# Fitting an antibody to a bacterial RelE/StbE toxin

This site mixes two kinds of chemistry. Hydrophobic side chains on the target's helices lie among lysines and acidic residues, next to a strand whose backbone offers hydrogen bonds. A binder has to cover the oily surface without leaving polar groups cut off from both water and partners.

The target is a bacterial mRNA interferase toxin of the RelE/StbE family, from a type II toxin-antitoxin system, and the binder is an antibody Fv. All structures and outcomes here are computed, so however reasonable they look, none is a measurement.

Target sequence: MKFYRSNKFKKSYKKRILFNKNLEEQVDERIIRFSENPADPLLKDHALKGKLAGLRSFSITGDIRIVYKKESDLIILYDIGSHNQVYK

Starting design: VH: QVQLVQSGAEVKKPGSSVKVSCKASGGGFSFYAIHWVRQAPGQGLEWMGGISLNHRTTDYNQRFKGRVTITADESTSTAYMELSSLRSEDTAVYYCARTKDLLSPIIVLAYWGQGTLVTVSS VL: DIVMTQTPLSLSVTPGQPASISCRSSQSLDLLDGMSSLHWYLQKPGQSPQLLIYFSSSRASGVPDRFSGSGSGTDFTLKISRVEAEDVGVYYCMQSSENSATFGQGTKLEIK

Backbone model:
């Protein structure tokens, strides 16, 4: 399983994650957890609807999540942030 | 604990190549990036390039373009740096280093190998 | 190419006294939200470099709080509030991006 970071994901990471080292550590833990078992209940992985149909998300914290698309063995990371930030 | 162990010192002739290895332990090899930094005797640190297996990227300092090849083997958790067409000014200690975070778009080198002395002399 | 310039290149400090090391870049290193892509490393005699400060002011794990970093734009400072014998070595600033990094020339800190 490999990850590709979109330009939007990189910008969101710089803006929302880099300033908080505890959050950076949680992102790393959840990415590793996702790679080992995407179905892990703690991730709350699910398909998105509406404007974001065709994308999925999983949780980093209670409010922070990653929005992504799976294409074969490639995970395309679209965005990271709070519920209000990523589902706008 | 993350640990990076490098191959031993080498003595090379001008025009030859050297391949330095960097074995990672402590888990997560395929999620992080490995970078190479060199230090000539009495000189400062110089970034050479890096590889991320997870992001399928390899980046090089243009000063070494065409002479440096960075590879990795996930099955052995080992990264390699090969420098070709060696010159006397390539005499240096070569360090490998692992990034702090796996998704950060900014290089921060948190874990360092012990260094490998490469001496180029005729 | 981004040029990184450290001053002073050498510093001799009495134990217990403060020390200050400056790093200047040829271009702004600012990221969003006031963070900068500027990091500090210490190389103690005979050792590999070790991360001290990342993103201008964040201390790495295990780094004592007598080390502090500050600055933005093109001008950055590493301060040691009370120098100890174990702080001897060469201090490097480093700017970085996703695909490149540049070190300053280093500042040697000695105890007198």

H: and L: mark the antibody's heavy and light chains, and residues without a prefix belong to the target. Numbering is sequential along each chain.

At the start, CDR-H3 lies against the helices, CDR-H2 meets the strand around Phe3, and the light chain covers Leu18 and Phe19. Each mutant is made from the running best and compared with it.

## 1. H:p.Leu102Ile

What happens when this CDR-H3 leucine becomes its isomer, isoleucine?

The modelled interaction gets much stronger, and the mutant becomes the running best. Both residues rest against Asp28, Ile31 and Ile32 and hydrogen-bond to Asp28 through their backbone. Elsewhere, H:His55 gains a hydrogen bond to the Phe3 backbone. Isoleucine branches closer to the main chain and may fit this helix more snugly, though such similar contacts hardly explain the size of the gain.

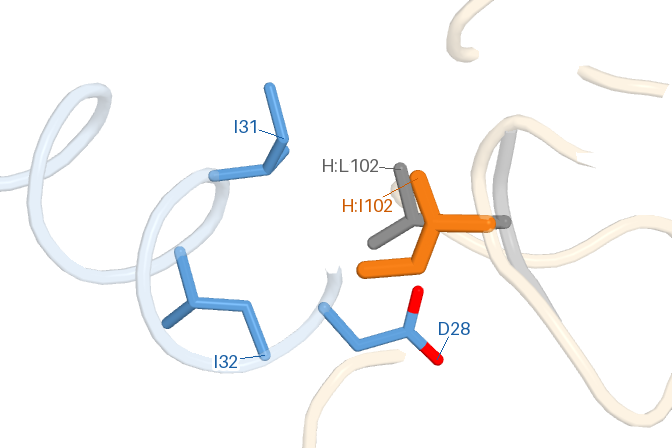
H:p.Leu102Ile, with the old side chain in gray, the new one in orange, and target residues Asp28, Ile31 and Ile32 in blue. In every panel, a dashed line is a polar contact in that particular model; the discussion ignores those that don't recur across predictions.

## 2. H:p.Asn54His

How does histidine compare with asparagine in CDR-H2?

It underperforms in silico, so asparagine stays. Either residue touches Phe3 and forms a backbone-to-backbone hydrogen bond with it, and H:Leu103 even adds a contact with Val27. The ring may sit less comfortably beside the strand, but the contacts show no clear cause.

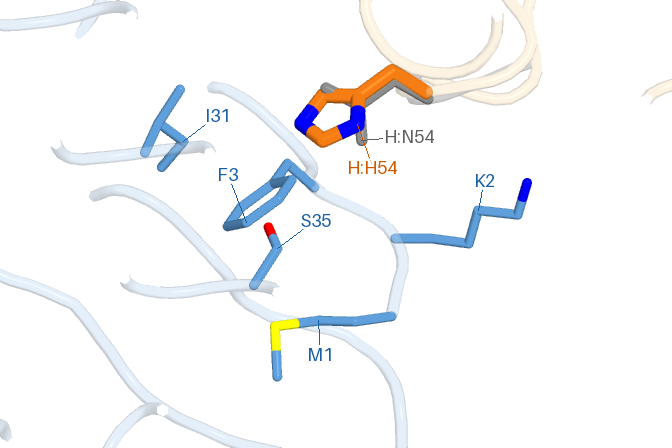
H:p.Asn54His beside target residues Met1, Lys2 and Phe3.

## 3. H:p.Leu103Ile

What does the leucine-to-isoleucine exchange do at H:103 in CDR-H3?

This mutant is predicted to bind far worse and is dropped. H:Leu103 nestles among Phe9, Tyr13, Ile31 and Leu77 while its backbone hydrogen-bonds to Arg5. With isoleucine, no reliable bound arrangement emerges, so new contacts cannot be described. This hydrophobic pocket probably depends on leucine's particular shape.

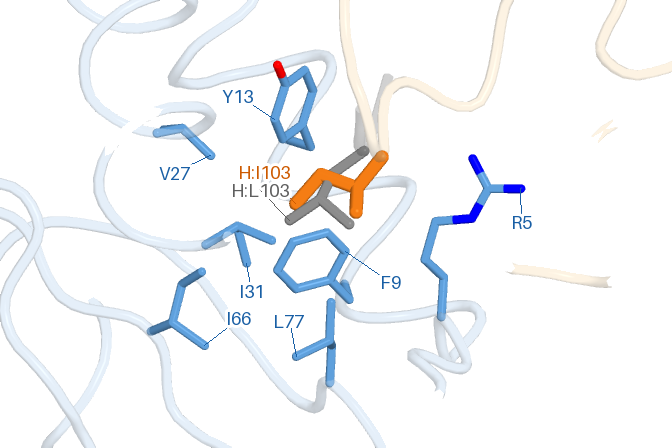
H:p.Leu103Ile with target residues Arg5, Phe9, Tyr13, Ile31 and Leu77.

## 4. H:p.Asn54Ile/L:p.Met35Tyr

What comes of pairing isoleucine in CDR-H2 with tyrosine in CDR-L1?

The pair outperforms the running best in silico, and both mutations carry forward. H:Ile54 keeps asparagine's backbone hydrogen bond and contact with Phe3. L:Tyr35 lies against Phe19 as methionine does, and L:Leu31 now joins it there. Better hydrophobic coverage of either phenylalanine could be responsible, but neither mutation is tested alone.

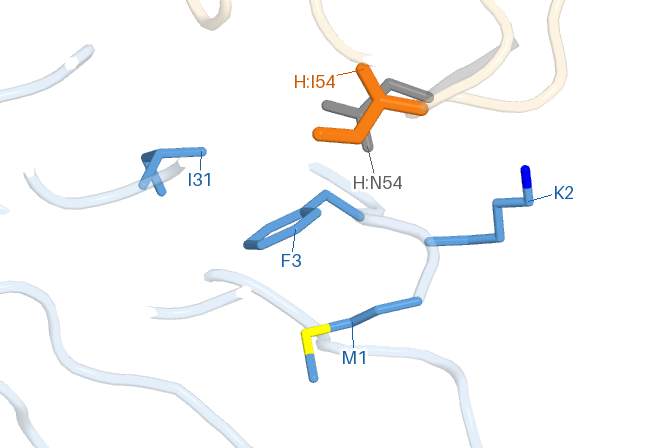
H:p.Asn54Ile near target residues Met1, Lys2, Phe3 and Ile31.

## 5. L:p.Leu32Asp

Does it matter if this CDR-L1 leucine becomes aspartate?

Predicted binding is about the same, and the running best stands. Leucine leans on Lys15, whereas aspartate finds no lasting partner, despite a charge that could complement lysine. The leucine contact therefore seems to contribute little.

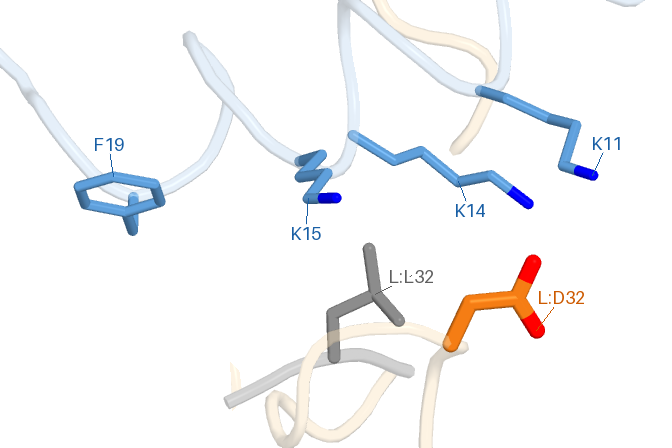
L:p.Leu32Asp with target residues Lys11, Lys14, Lys15 and Phe19.

## 6. H:p.Tyr32Thr

What if threonine, which also has a hydroxyl, replaces this CDR-H1 tyrosine?

The modelled interaction gets much weaker, so tyrosine is retained. In the running best it lies against Asp28 and hydrogen-bonds to it. Threonine, presumably too short, makes no consistent target contact.

Although H:His55 gains a hydrogen bond to Arg5, H:Phe31 leaves Ile31, H:Leu53 loses its backbone hydrogen bond to Lys2, and H:Arg56 loses its salt bridge with Asp73. The tyrosine may thus help seat the neighbouring loop as well as its own.

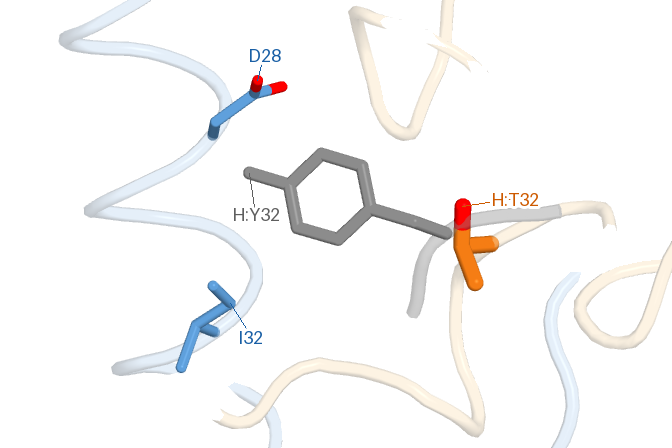
H:p.Tyr32Thr beside target residues Asp28 and Ile32.

## 7. H:p.Arg56Trp

How does tryptophan fare in place of this CDR-H2 arginine?

The two perform about equally in silico, and arginine remains. It forms a salt bridge with Asp73 but also brings its positive charge close to Lys2. Tryptophan still touches Lys2 and removes both the attraction and the repulsion, which may roughly cancel.

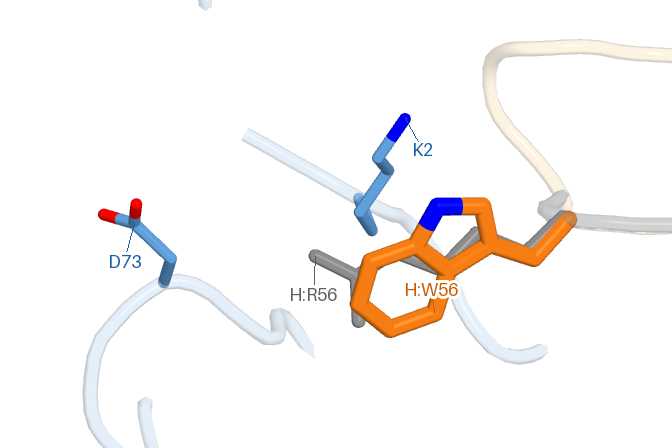
H:p.Arg56Trp with target residues Lys2 and Asp73.

## 8. H:p.Ile102Leu/L:p.Leu32Asp

What follows when leucine returns to CDR-H3 alongside aspartate in CDR-L1?

The combination is predicted to bind worse, and neither mutation is kept. H:Leu102 has the same partners as isoleucine, while L:Asp32 gives up Lys15 and only grazes Phe19. H:His55 gains a hydrogen bond to Arg5, but H:Phe31 parts from Ile31 and H:Leu53 loses its backbone bond to Lys2. Since the aspartate alone is neutral in mutant 5, the return to leucine is the likely cause, in agreement with mutant 1.

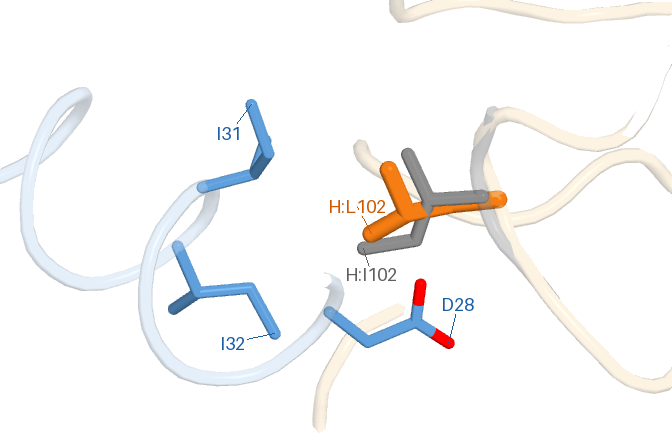
H:p.Ile102Leu against target residues Asp28, Ile31 and Ile32.

## 9. H:p.Ser104Thr

What is the effect of adding a methyl group to this CDR-H3 serine?

The mutant underperforms by a wide margin in silico and is set aside. Threonine preserves the backbone hydrogen bond to Arg5 but contacts Leu18 instead of Tyr13. In CDR-H2, the H:Leu53 bond to Lys2 and the H:Arg56 salt bridge with Asp73 both disappear. There may be too little room beside Tyr13 for a branched residue, forcing a shift that spreads across the interface.

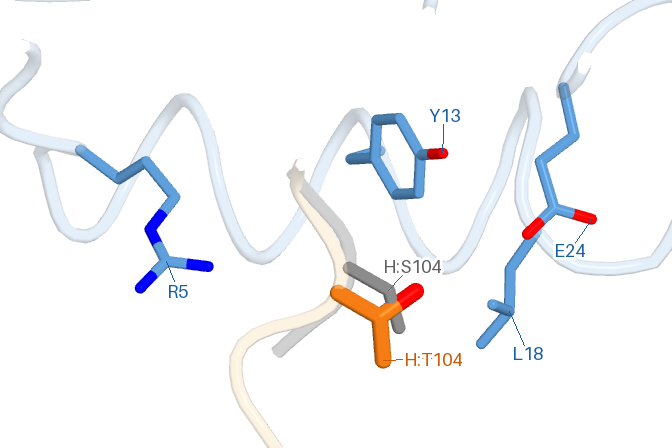
H:p.Ser104Thr among target residues Arg5, Tyr13, Leu18 and Glu24.

## 10. L:p.Leu32Met

Does flexible methionine behave differently from leucine in CDR-L1?

The modelled interaction is essentially unchanged, and leucine stays. Methionine simply takes over the contact with Lys15. Together with the aspartate result, this suggests a tolerant position.

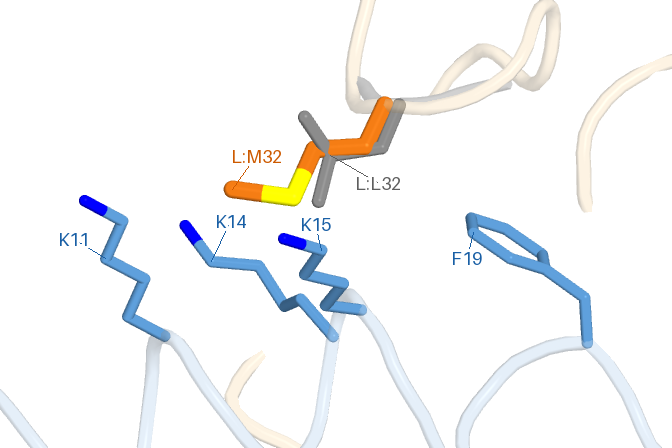
L:p.Leu32Met near target residues Lys11, Lys14, Lys15 and Phe19.

## 11. H:p.His55Phe

What happens when phenylalanine replaces this CDR-H2 histidine?

The mutant is predicted to bind better and becomes the running best. Histidine touches Arg5 and hydrogen-bonds to the Phe3 backbone. Phenylalanine's ring cannot make that bond, but it lies against both Phe3 and Arg5. Meanwhile, H:Phe31 loses contact with Ile31. The nonpolar ring plausibly outweighs these losses because it adds packing and is easier to withdraw from water.

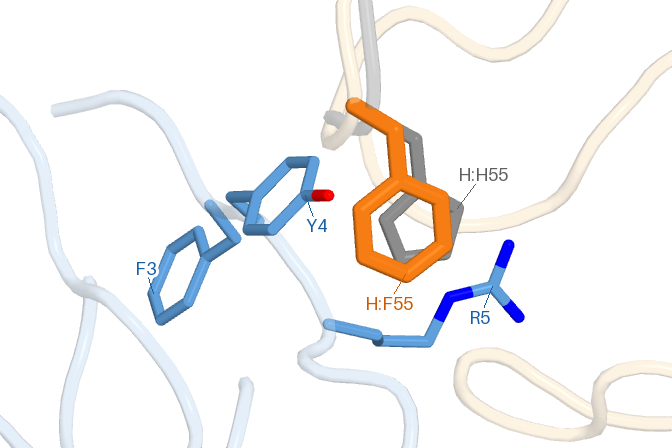
H:p.His55Phe alongside target residues Phe3, Tyr4 and Arg5.

## 12. L:p.Asp33Tyr

How does the design respond to tyrosine in place of this CDR-L1 aspartate?

It comes out about level in silico, so the mutation is not adopted. Aspartate only brushes Lys15, whereas tyrosine rests on Lys15 and Phe19 and hydrogen-bonds to the Lys15 backbone. The contacts do not reveal why these additions bring no predicted benefit.

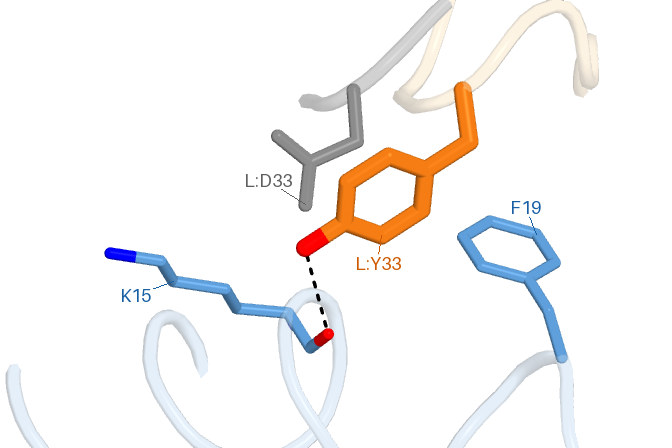
L:p.Asp33Tyr with target residues Lys15 and Phe19.

## 13. H:p.Asp101Lys

What does reversing this CDR-H3 charge do?

Predicted binding hardly moves, and aspartate is retained. It touches Glu24 and sits near the like charges of Glu24 and Asp28. Lysine keeps the contact and removes that repulsion, but neighbouring H:Lys100 loses its salt bridge with Glu24. One effect may offset the other.

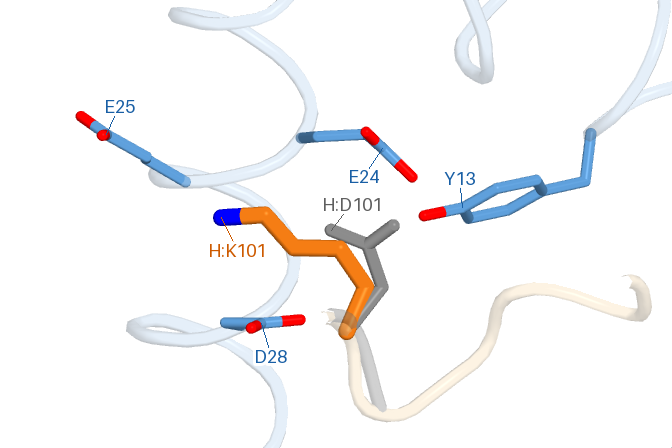
H:p.Asp101Lys near target residues Tyr13, Glu24, Glu25 and Asp28.

## 14. L:p.Asp33Glu/L:p.Tyr35Arg

What if CDR-L1 receives a longer acid and an arginine together?

The modelled interaction is about as strong as before, leaving the running best in place. Glutamate, like aspartate, only skims Lys15, and arginine replaces tyrosine against Phe19. Its long side chain may supply comparable packing, although the separate effects of these mutations are unknown.

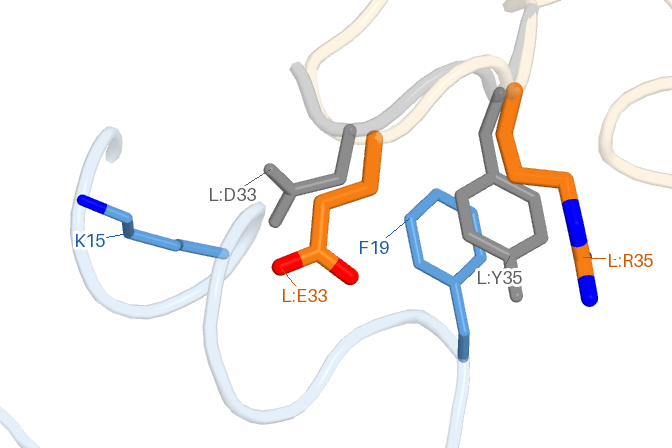
L:p.Asp33Glu/L:p.Tyr35Arg beside target residues Lys15 and Phe19.

## 15. H:p.Ile102Tyr

How does an aromatic ring compare with isoleucine at this CDR-H3 position?

Tyrosine is predicted to bind much worse, so isoleucine stays. The mutant keeps the backbone hydrogen bond to Asp28 and still touches Asp28 and Ile32, but position H:102 loses Ile31. H:Tyr32 also lets go of Asp28, and H:Ile54 loses its backbone bond to Phe3. New contacts of H:Phe31 with Ile31 and H:Phe55 with Tyr4 evidently do not compensate. The bulky ring probably displaces the surrounding loops.

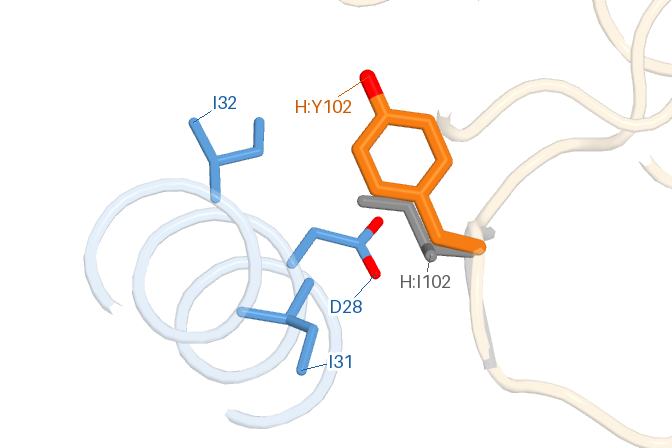
H:p.Ile102Tyr with target residues Asp28, Ile31 and Ile32.

## Which design comes out best?

Mutant 11 is the overall best. It carries H:p.Asn54Ile/H:p.His55Phe/H:p.Leu102Ile/L:p.Met35Tyr and is predicted to bind far better than the start, with a confidently modelled interface.

Final design: VH: QVQLVQSGAEVKKPGSSVKVSCKASGGGFSFYAIHWVRQAPGQGLEWMGGISLIFRTTDYNQRFKGRVTITADESTSTAYMELSSLRSEDTAVYYCARTKDILSPIIVLAYWGQGTLVTVSS VL: DIVMTQTPLSLSVTPGQPASISCRSSQSLDLLDGYSSLHWYLQKPGQSPQLLIYFSSSRASGVPDRFSGSGSGTDFTLKISRVEAEDVGVYYCMQSSENSATFGQGTKLEIK

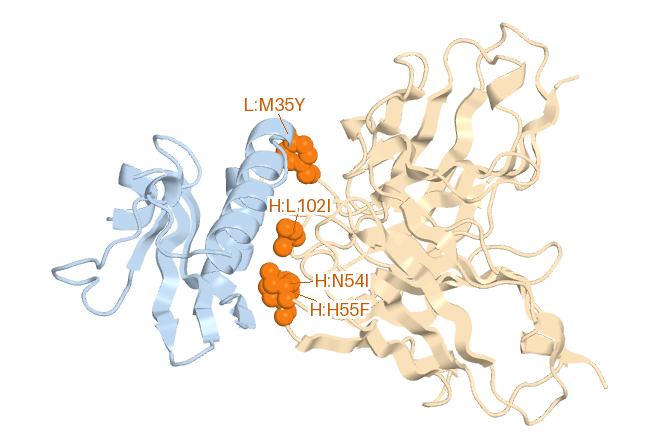
The whole final complex, with the target in pale blue, the binder in pale orange, and side chains that differ from the start as orange spheres.

## What does this target want from a binder?

The predictions favor a precisely shaped CDR-H3: isoleucine at H:102 against Ile31 and Ile32, leucine at H:103 in the pocket around Phe9, and a small serine at H:104 beside Tyr13. They also favor tyrosine at H:32, long enough to hydrogen-bond to Asp28.

Along the strand, the preferred arrangement is a nonpolar ring at H:55 and backbone pairing between H:54 and Phe3. Isoleucine at H:54 is supported only in combination with tyrosine at L:35, which covers Phe19.

The substitutions tried at L:32, L:33, H:56 and H:101 appear to matter little, even when they add contacts or relieve repulsion. The models argue against a bulky ring at H:102, histidine at H:54, a short side chain at H:32, and branching next to the backbone at H:103 or H:104.